# Interface replacements in a minibinder designed against PG_1874

The target was PG_1874, a UPF0102 family protein from Porphyromonas gingivalis.

Target sequence: MADHNDRGRQGEEIALKHLRQQGYQIEALNWQSGRRELDIVASTSRELVVVEVKTRTEGFLLAPEEAVDARKRRLISESAHHYVRMYAIDLPVRFDVISVVLSADGSCKRIEHRENAFPLLLKRSQRSTPRRRRL

Starting minibinder, 68 residues: MTRAEHIAEAKRRLERLRGFKNDPEYGQVYAMMELLVEWISNPNTSDHNFALYLKRLRKLMSMLEAQQ

Predicted complex (target, then binder):
Amino acid sequence: MADHNDRGRQGEEIALKHLRQQGYQIEALNWQSGRRELDIVASTSRELVVVEVKTRTEGFLLAPEEAVDARKRRLISESAHHYVRMYAIDLPVRFDVISVVLSADGSCKRIEHRENAFPLLLKRSQRSTPRRRRL
Amino acid sequence: MTRAEHIAEAKRRLERLRGFKNDPEYGQVYAMMELLVEWISNPNTSDHNFALYLKRLRKLMSMLEAQQ
């Protein structure tokens, strides 16, 4: 029954508990709209906080922000913009990474919460727009 | 209007919008409105946050009312 999918789910549950303990309001878990996906969306009175969760097994050495490459950061930014429009958000957006390290038996060994892990990507690439079918 | 009166009005509008609860396109918005009602109904919510959440909630309710 338990496998790598269970570890990912376990990491998200641990991250969620951490966010609640820190006083965040949880807005969405595993949000999807079309091809857009966000792991956890939370908010404070000042910010909408989009959280990417990375789960690793003991002995893994990657740093959290090094594990979210530029393409993934763009996809997350685009998804966050859609979220903001869909739900009428009037707050600035912040992007965080939570890294969860699990022991071999599945228990939580370490949580690292990096606030402002990457900036909102600006629209230098917004010129790649879907074109009109209008002939 | 008091908090209680604002909350009661929001709940009445949300009830009228129940048809969207299982809508494949708008169900997510309805779920967010349910969450906002929960937040404004919490007596520990600060006055600042109450106003913020209520404004958001009314905007979403108006959006769905326009779809009926």
């Amino acid at each position: 029954m338990a496998d790598h999918n269970d570890r990912g789910r376990q990491g998200e549950e641990i991250a969620l508990k951490h966010l609640r303990q820190q006083g965040y309001q949880i807005e969405a878990l595993n949000w999807q709209s079309g091809r857009r996906e966000l792991d956890i969306v939370a908010s404070t009175s000042r910010e909408l906080v989009v959280v990417e969760v990375k789960t690793r097994t003991e002995g893994f050495l990657l740093a959290p922000e090094e594990a979210v490459d530029a393409r993934k950061r763009r996809l997350i930014s685009e998804s966050a913009h859609h979220y903001v429009r869909m739900y009428a958000i009037d707050l600035p957006v912040r992007f965080d990474v939570i890294s969860v390290v699990l022991s071999a038996d599945g228990s939580c060994k370490r949580i690292e919460h990096r606030e402002n892990a990457f900036p909102l990507l600006l629209k230098r690439s917004q010129r790649s727009t879907p074109r009109r079918r209008r002939l | 209007m008091t908090r209680a009166e604002h909350i009661a009005e929001a709940k009445r509008r949300l009830e009228r919008l129940r048809g969207f609860k299982n809508d494949p396109e708008y169900g997510q918005v309805y779920a967010m409105m349910e969450l906002l009602v929960e937040w404004i109904s919490n007596p520990n919510t600060s006055d600042h946050n109450f106003a913020l959440y209520l404004k958001r909630l009314r905007k979403l309710m108006s959006m769905l009312e326009a779809q009926q």

The target site combined strand residues, including Q25, E27 and Q32, with a helix bearing R85, M86 and Y87, the following loop from A88 to L91, and S45 in another loop. The binder faced it with helices 2 and 3. Binding was never measured, and all structures and outcomes described here came from computational prediction.

Each mutant was made from, and compared with, the best design so far. Below, target residues are labelled as such, and all others belong to the binder.

## Helices 2 and 3 opposite target E27 and Y87

The V29S/L35F/N49M mutant was predicted to bind much more weakly than the starting design. On helix 2, L35 had rested against target E27 and V29 had grazed target M86 and Y87, while N49 on helix 3 just reached target S45. The mutant could not be placed reliably on the target, and no single replacement could be blamed.

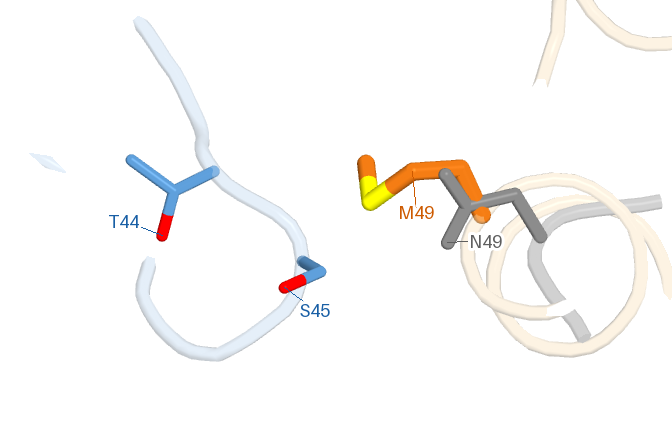
N49M near target T44 and S45, with the old side chain in gray, the new one in orange and target residues in blue. Dashes in these pictures mark polar contacts in a single prediction; the text follows the consensus of the predictions, so the two can differ.

R56H, on helix 3, greatly reduced predicted binding. R56 had formed a salt bridge with target E27, and with histidine no dependable binding mode emerged. Histidine is shorter and mostly uncharged at neutral pH, so it probably lacked the reach and charge that suited this carboxylate.

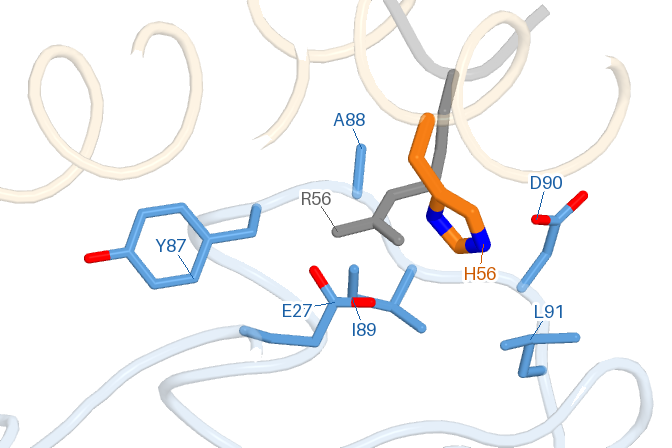
R56H with target E27 and Y87 through L91.

With M32W/K59E/L60Y, the modelled interaction got far weaker. M32 on helix 2 and L60 on helix 3 had both packed against target Y87, and K59 against target A88, whereas the mutant's placement was uncertain. The aromatic rings may have crowded the target tyrosine, or nearby target D90 may have repelled the glutamate.

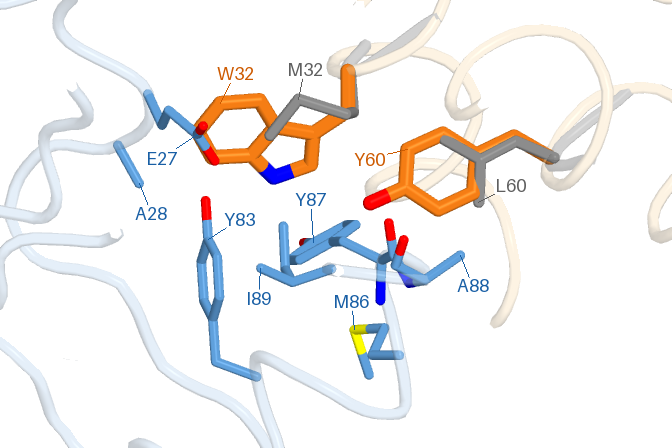
M32W and L60Y, laid onto the earlier pose, near target Y83, M86, Y87 and A88.

M32I/W39Q/Y53Q was also a much poorer predicted binder. Besides altering the M32 side chain on target Y87, it removed W39 of helix 2, which lay across target Q25 and E27, and Y53 of helix 3, which brushed target Q25. No convincing complex was obtained. Loss of the broad tryptophan face was one plausible cause, and the starting design was retained.

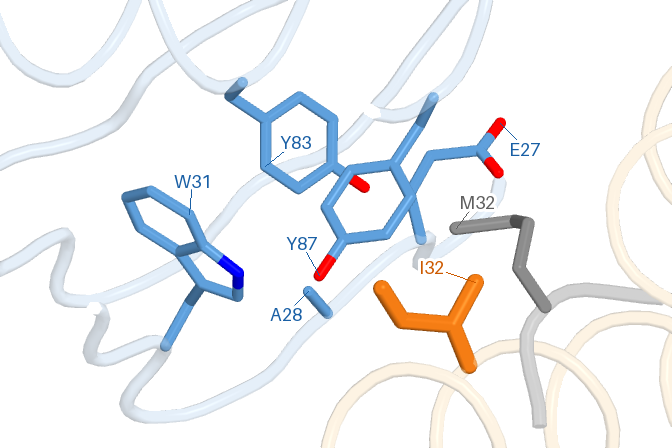
M32I among target E27, W31, Y83 and Y87.

## Outlying positions and the edge near target D90

M61L, on helix 3, was predicted to be helpful and was carried forward. Neither side chain made a steady target contact, but R56 gained a hydrogen bond to the backbone of target Y87 and packing against target I89. The effect was presumably indirect, perhaps through a small adjustment in how helix 3 sat.

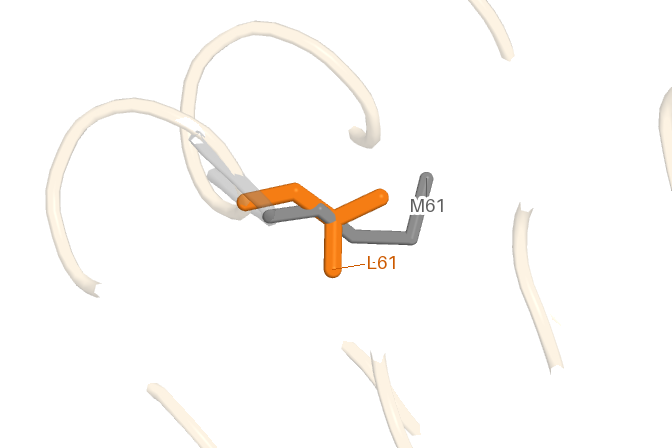
M61L, with no target residue close enough to be drawn.

E25K/V37I/K55R improved predicted binding further, and all three replacements were kept. Loop position 25 and helix 2 position 37 had no lasting target contact before or after. On helix 3, arginine at 55 preserved the salt bridge that lysine had made with target D90. The contacts therefore did not explain the gain.

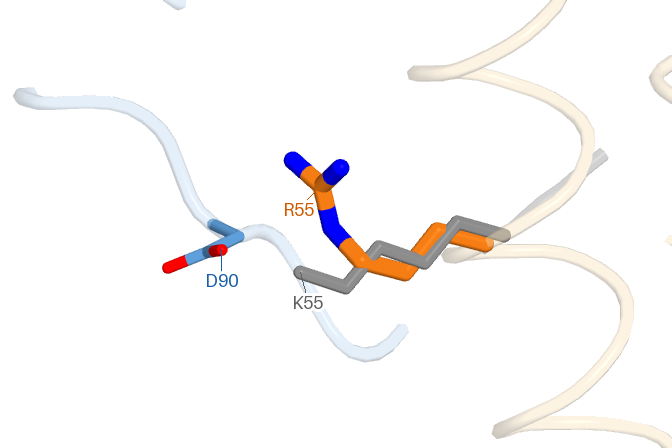
K55R beside target D90.

## Side chains facing the target strands and the helix-loop junction

Q28M, on helix 2, was predicted to be very harmful. Q28 had hydrogen-bonded to the backbone of target Q32 while leaning on target Y87, and the mutant had no well-defined position on the target. Methionine is similar in length but cannot donate a hydrogen bond, which suggested that polarity mattered here.

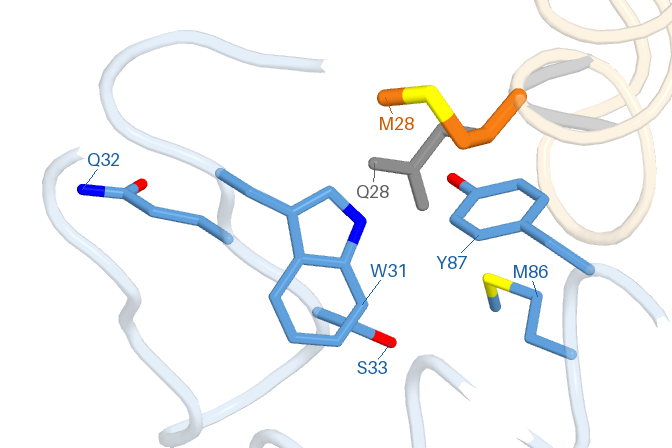
Q28M, laid onto the earlier pose, near target W31, Q32, S33 and Y87.

R56H, tried again in this background, gave a far poorer predicted binder. Arginine had linked target E27, the backbone of target Y87 and target I89. The mutant adopted a different pose, in which histidine hydrogen-bonded to target Q25, E27 and the I26 backbone and packed against target Q25. These strand contacts apparently could not substitute for a charged side chain spanning both parts of the site.

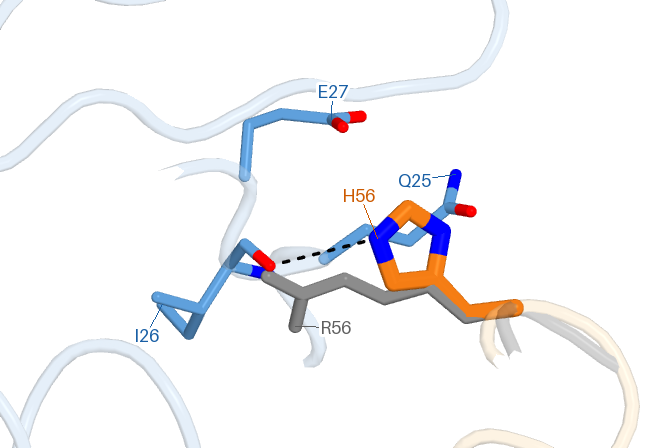
R56H with target Q25, I26 and E27, the old binder laid onto the new pose.

Predicted binding was sharply reduced by V29I/H48N/K59H. V29 had only skimmed target M86 and Y87, as H48 on helix 3 had target S45, whereas K59 lay against target A88. Losing the long lysine chain may have mattered most, but the mutant yielded no trustworthy complex in which to check this.

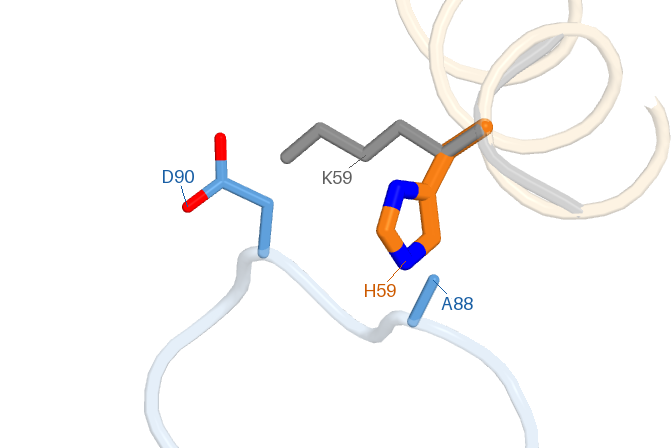
K59H, laid onto the earlier pose, beside target A88 and D90.

The helix 3 mutant N49D/R55M/L60Q was predicted to bind far more weakly. It put an acid near target S45, removed the charge paired with target D90, and substituted a polar amide for the leucine covering target Y87 and A88. Any of these could have contributed, and the binding mode was left unresolved.

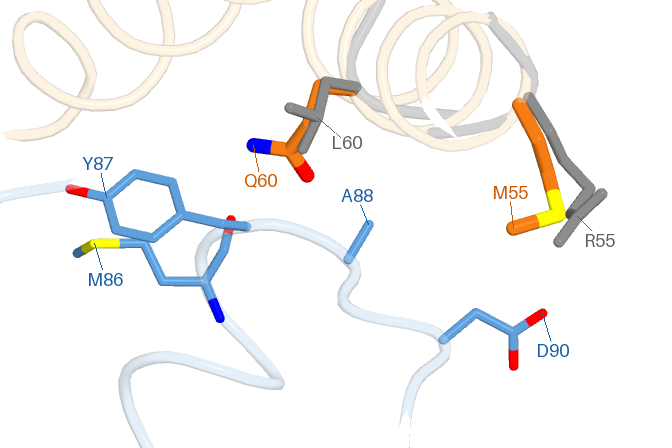
L60Q and R55M, laid onto the earlier pose, with target M86, Y87, A88 and D90.

L35I/L52V/L60I made the modelled interaction much weaker. L35 had contacted target E27, L52 on helix 3 had lightly touched target S45 and L91, and L60 had covered target Y87 and A88. No reliable placement remained, although all three positions stayed hydrophobic. Isoleucine and valine branch next to the backbone and favor helices less than leucine, so shape or helix stability may have suffered.

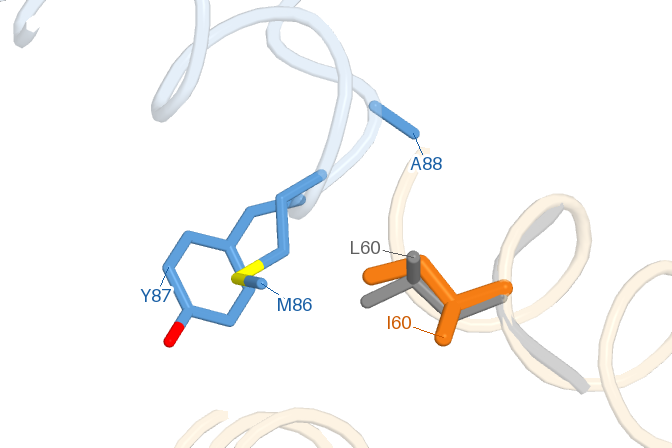
L60I, laid onto the earlier pose, near target M86, Y87 and A88.

L35I/K59L/L60F was likewise predicted to be strongly harmful. The replaced residues had packed against target E27, A88 and Y87, and their successors' contacts could not be established. A rigid ring at 60 may have fitted poorly, but the repeated L35I and the lost charge at 59 were also candidates. None of the mutants in this section was carried forward.

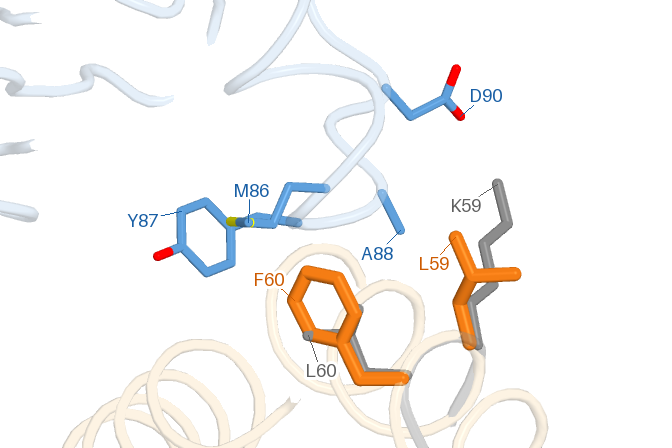
L60F and K59L, laid onto the earlier pose, with target M86, Y87, A88 and D90.

## The flank near target S45, and binder helix 1

N49L/A51R/Y53R, on helix 3, was predicted to bind more tightly and became the best design so far. L49 settled against target S45, which asparagine had scarcely reached. Position 51 still made no steady contact, and position 53 still only brushed target Q25. Elsewhere, Q28 and V29 gained packing against target M86, while L35 lost its contact with target E27. Leucine's nonpolar surface offered a plausible explanation, although its contribution was not isolated.

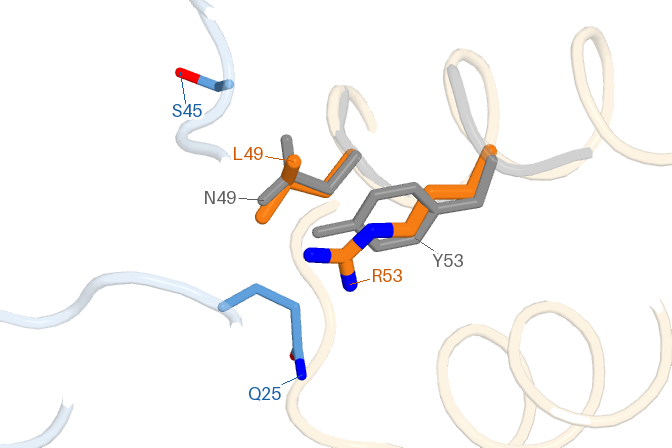
N49L and Y53R with target Q25 and S45.

G19S left predicted binding essentially unchanged and was not kept. Neither glycine nor serine at this helix 1 position engaged the target steadily.

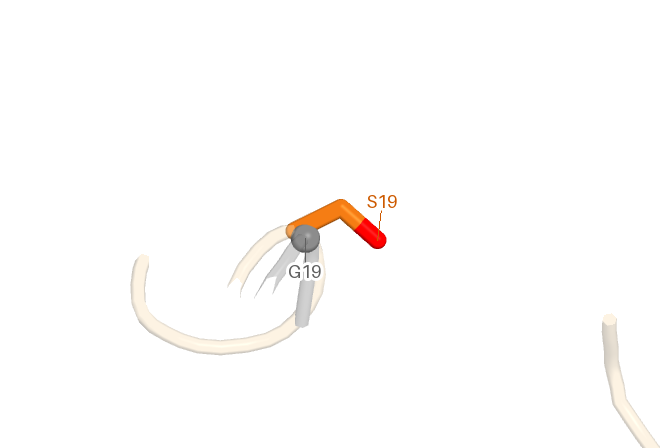
G19S, with no target residue near enough to be shown.

The modelled interaction got far weaker with W39R/L52M/R56W, which was discarded. W39 had covered target Q25 and E27, L52 by now rested on target L91, and R56 tied target E27 to target Y87, A88 and I89. The mutant gave no credible bound arrangement. Given the R56H results, losing that arginine was a likely contributor.

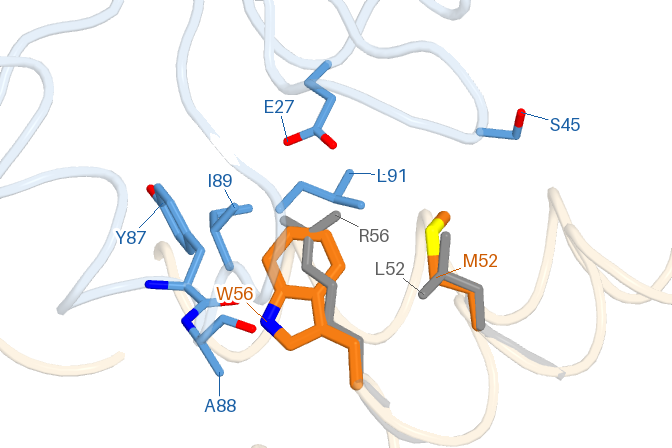
R56W and L52M, laid onto the earlier pose, among target E27, S45, Y87, I89 and L91.

## Positions facing target R85 and Q32

N42D/L60M/M63R was a better predicted binder and was adopted. On helix 3, M63 had only grazed target M86, whereas R63 hydrogen-bonded to the backbone of target R85. Carbonyls near the end of a helix often lack a partner, which may have suited arginine. M60 kept the packing against target Y87, though not target A88, and loop position 42 remained without steady contact. Q28 lost its packing against target M86 and Y87. The new hydrogen bond may have helped, but the replacements were not tested separately.

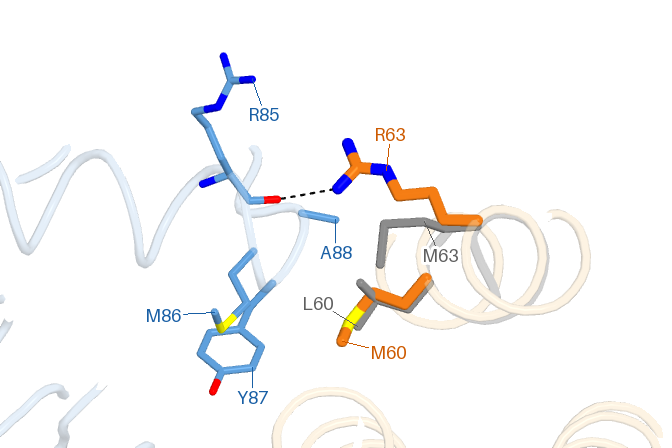
L60M and M63R beside target R85 through A88.

Q28K was predicted to be harmless but brought no gain, so Q28 stayed. Lysine made the same kind of hydrogen bond to the backbone of target Q32. Together with Q28M, this suggested a preference for a long hydrogen-bond donor, whether charged or neutral.

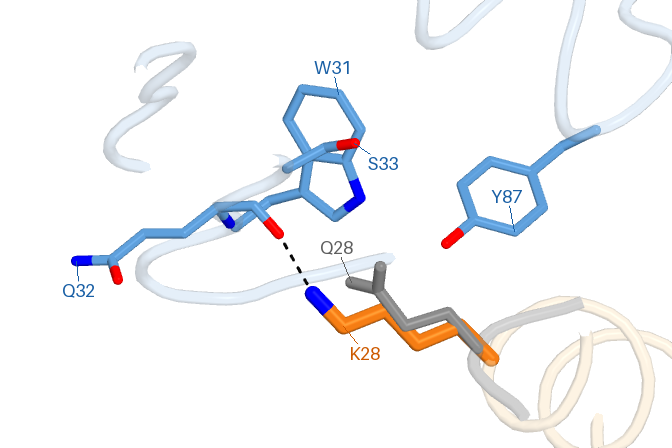
Q28K near target W31, Q32, S33 and Y87.

Q28S/R55N/R63A reduced predicted binding and was not retained. The short S28 hydrogen-bonded to target Y87 instead of the target Q32 backbone, and A63 gave up the bond to target R85. N55 lost what had become a marginal contact with target D90, and K59 no longer packed against target A88. Either missing backbone bond could have contributed to the decline.

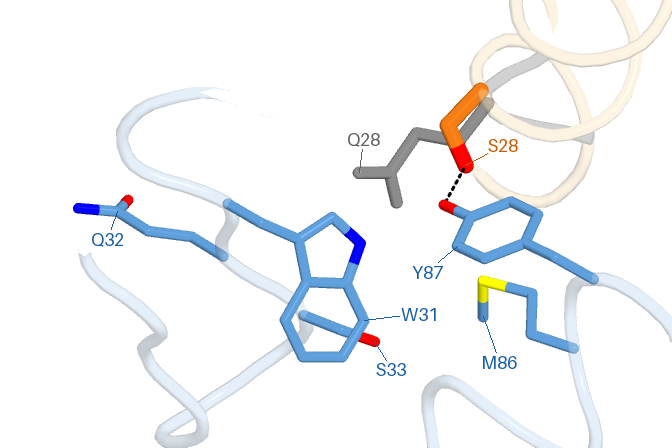
Q28S with target W31, Q32, S33, M86 and Y87.

## The complete interface

The best design overall carried E25K/V37I/N42D/N49L/A51R/Y53R/K55R/L60M/M61L/M63R. It was a far better predicted binder than the starting design, and its interface was modelled with confidence.

Final sequence: MTRAEHIAEAKRRLERLRGFKNDPKYGQVYAMMELLIEWISDPNTSDHLFRLRLRRLRKMLSRLEAQQ

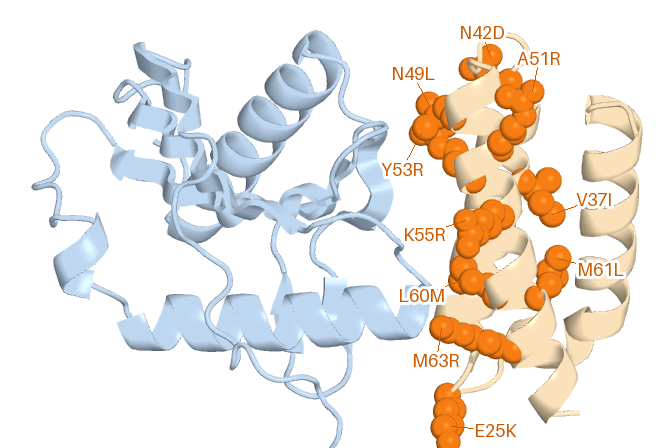
The final complex, with the target in pale blue, the binder in pale orange and side chains that differ from the start as orange spheres.

The clearest preferences in the predictions were for arginine at 56, reaching from target E27 to target Y87 through I89, and for a long donor such as glutamine or lysine at 28, facing the target Q32 backbone. On the less direct evidence of combined replacements, they favored methionine at 32 and leucine or methionine at 60 against target Y87, tryptophan at 39 over target Q25 and E27, and lysine at 59 along target A88. At the edges, the favored design placed leucines at 49 and 52 against target S45 and L91, and arginine at 63 on the target R85 backbone.

The predictions disfavored histidine at 56 and methionine at 28. They also disfavored combinations that removed W39 or K59, replaced L35, or put aromatic, β-branched or polar side chains at the hydrophobic positions facing target Y87.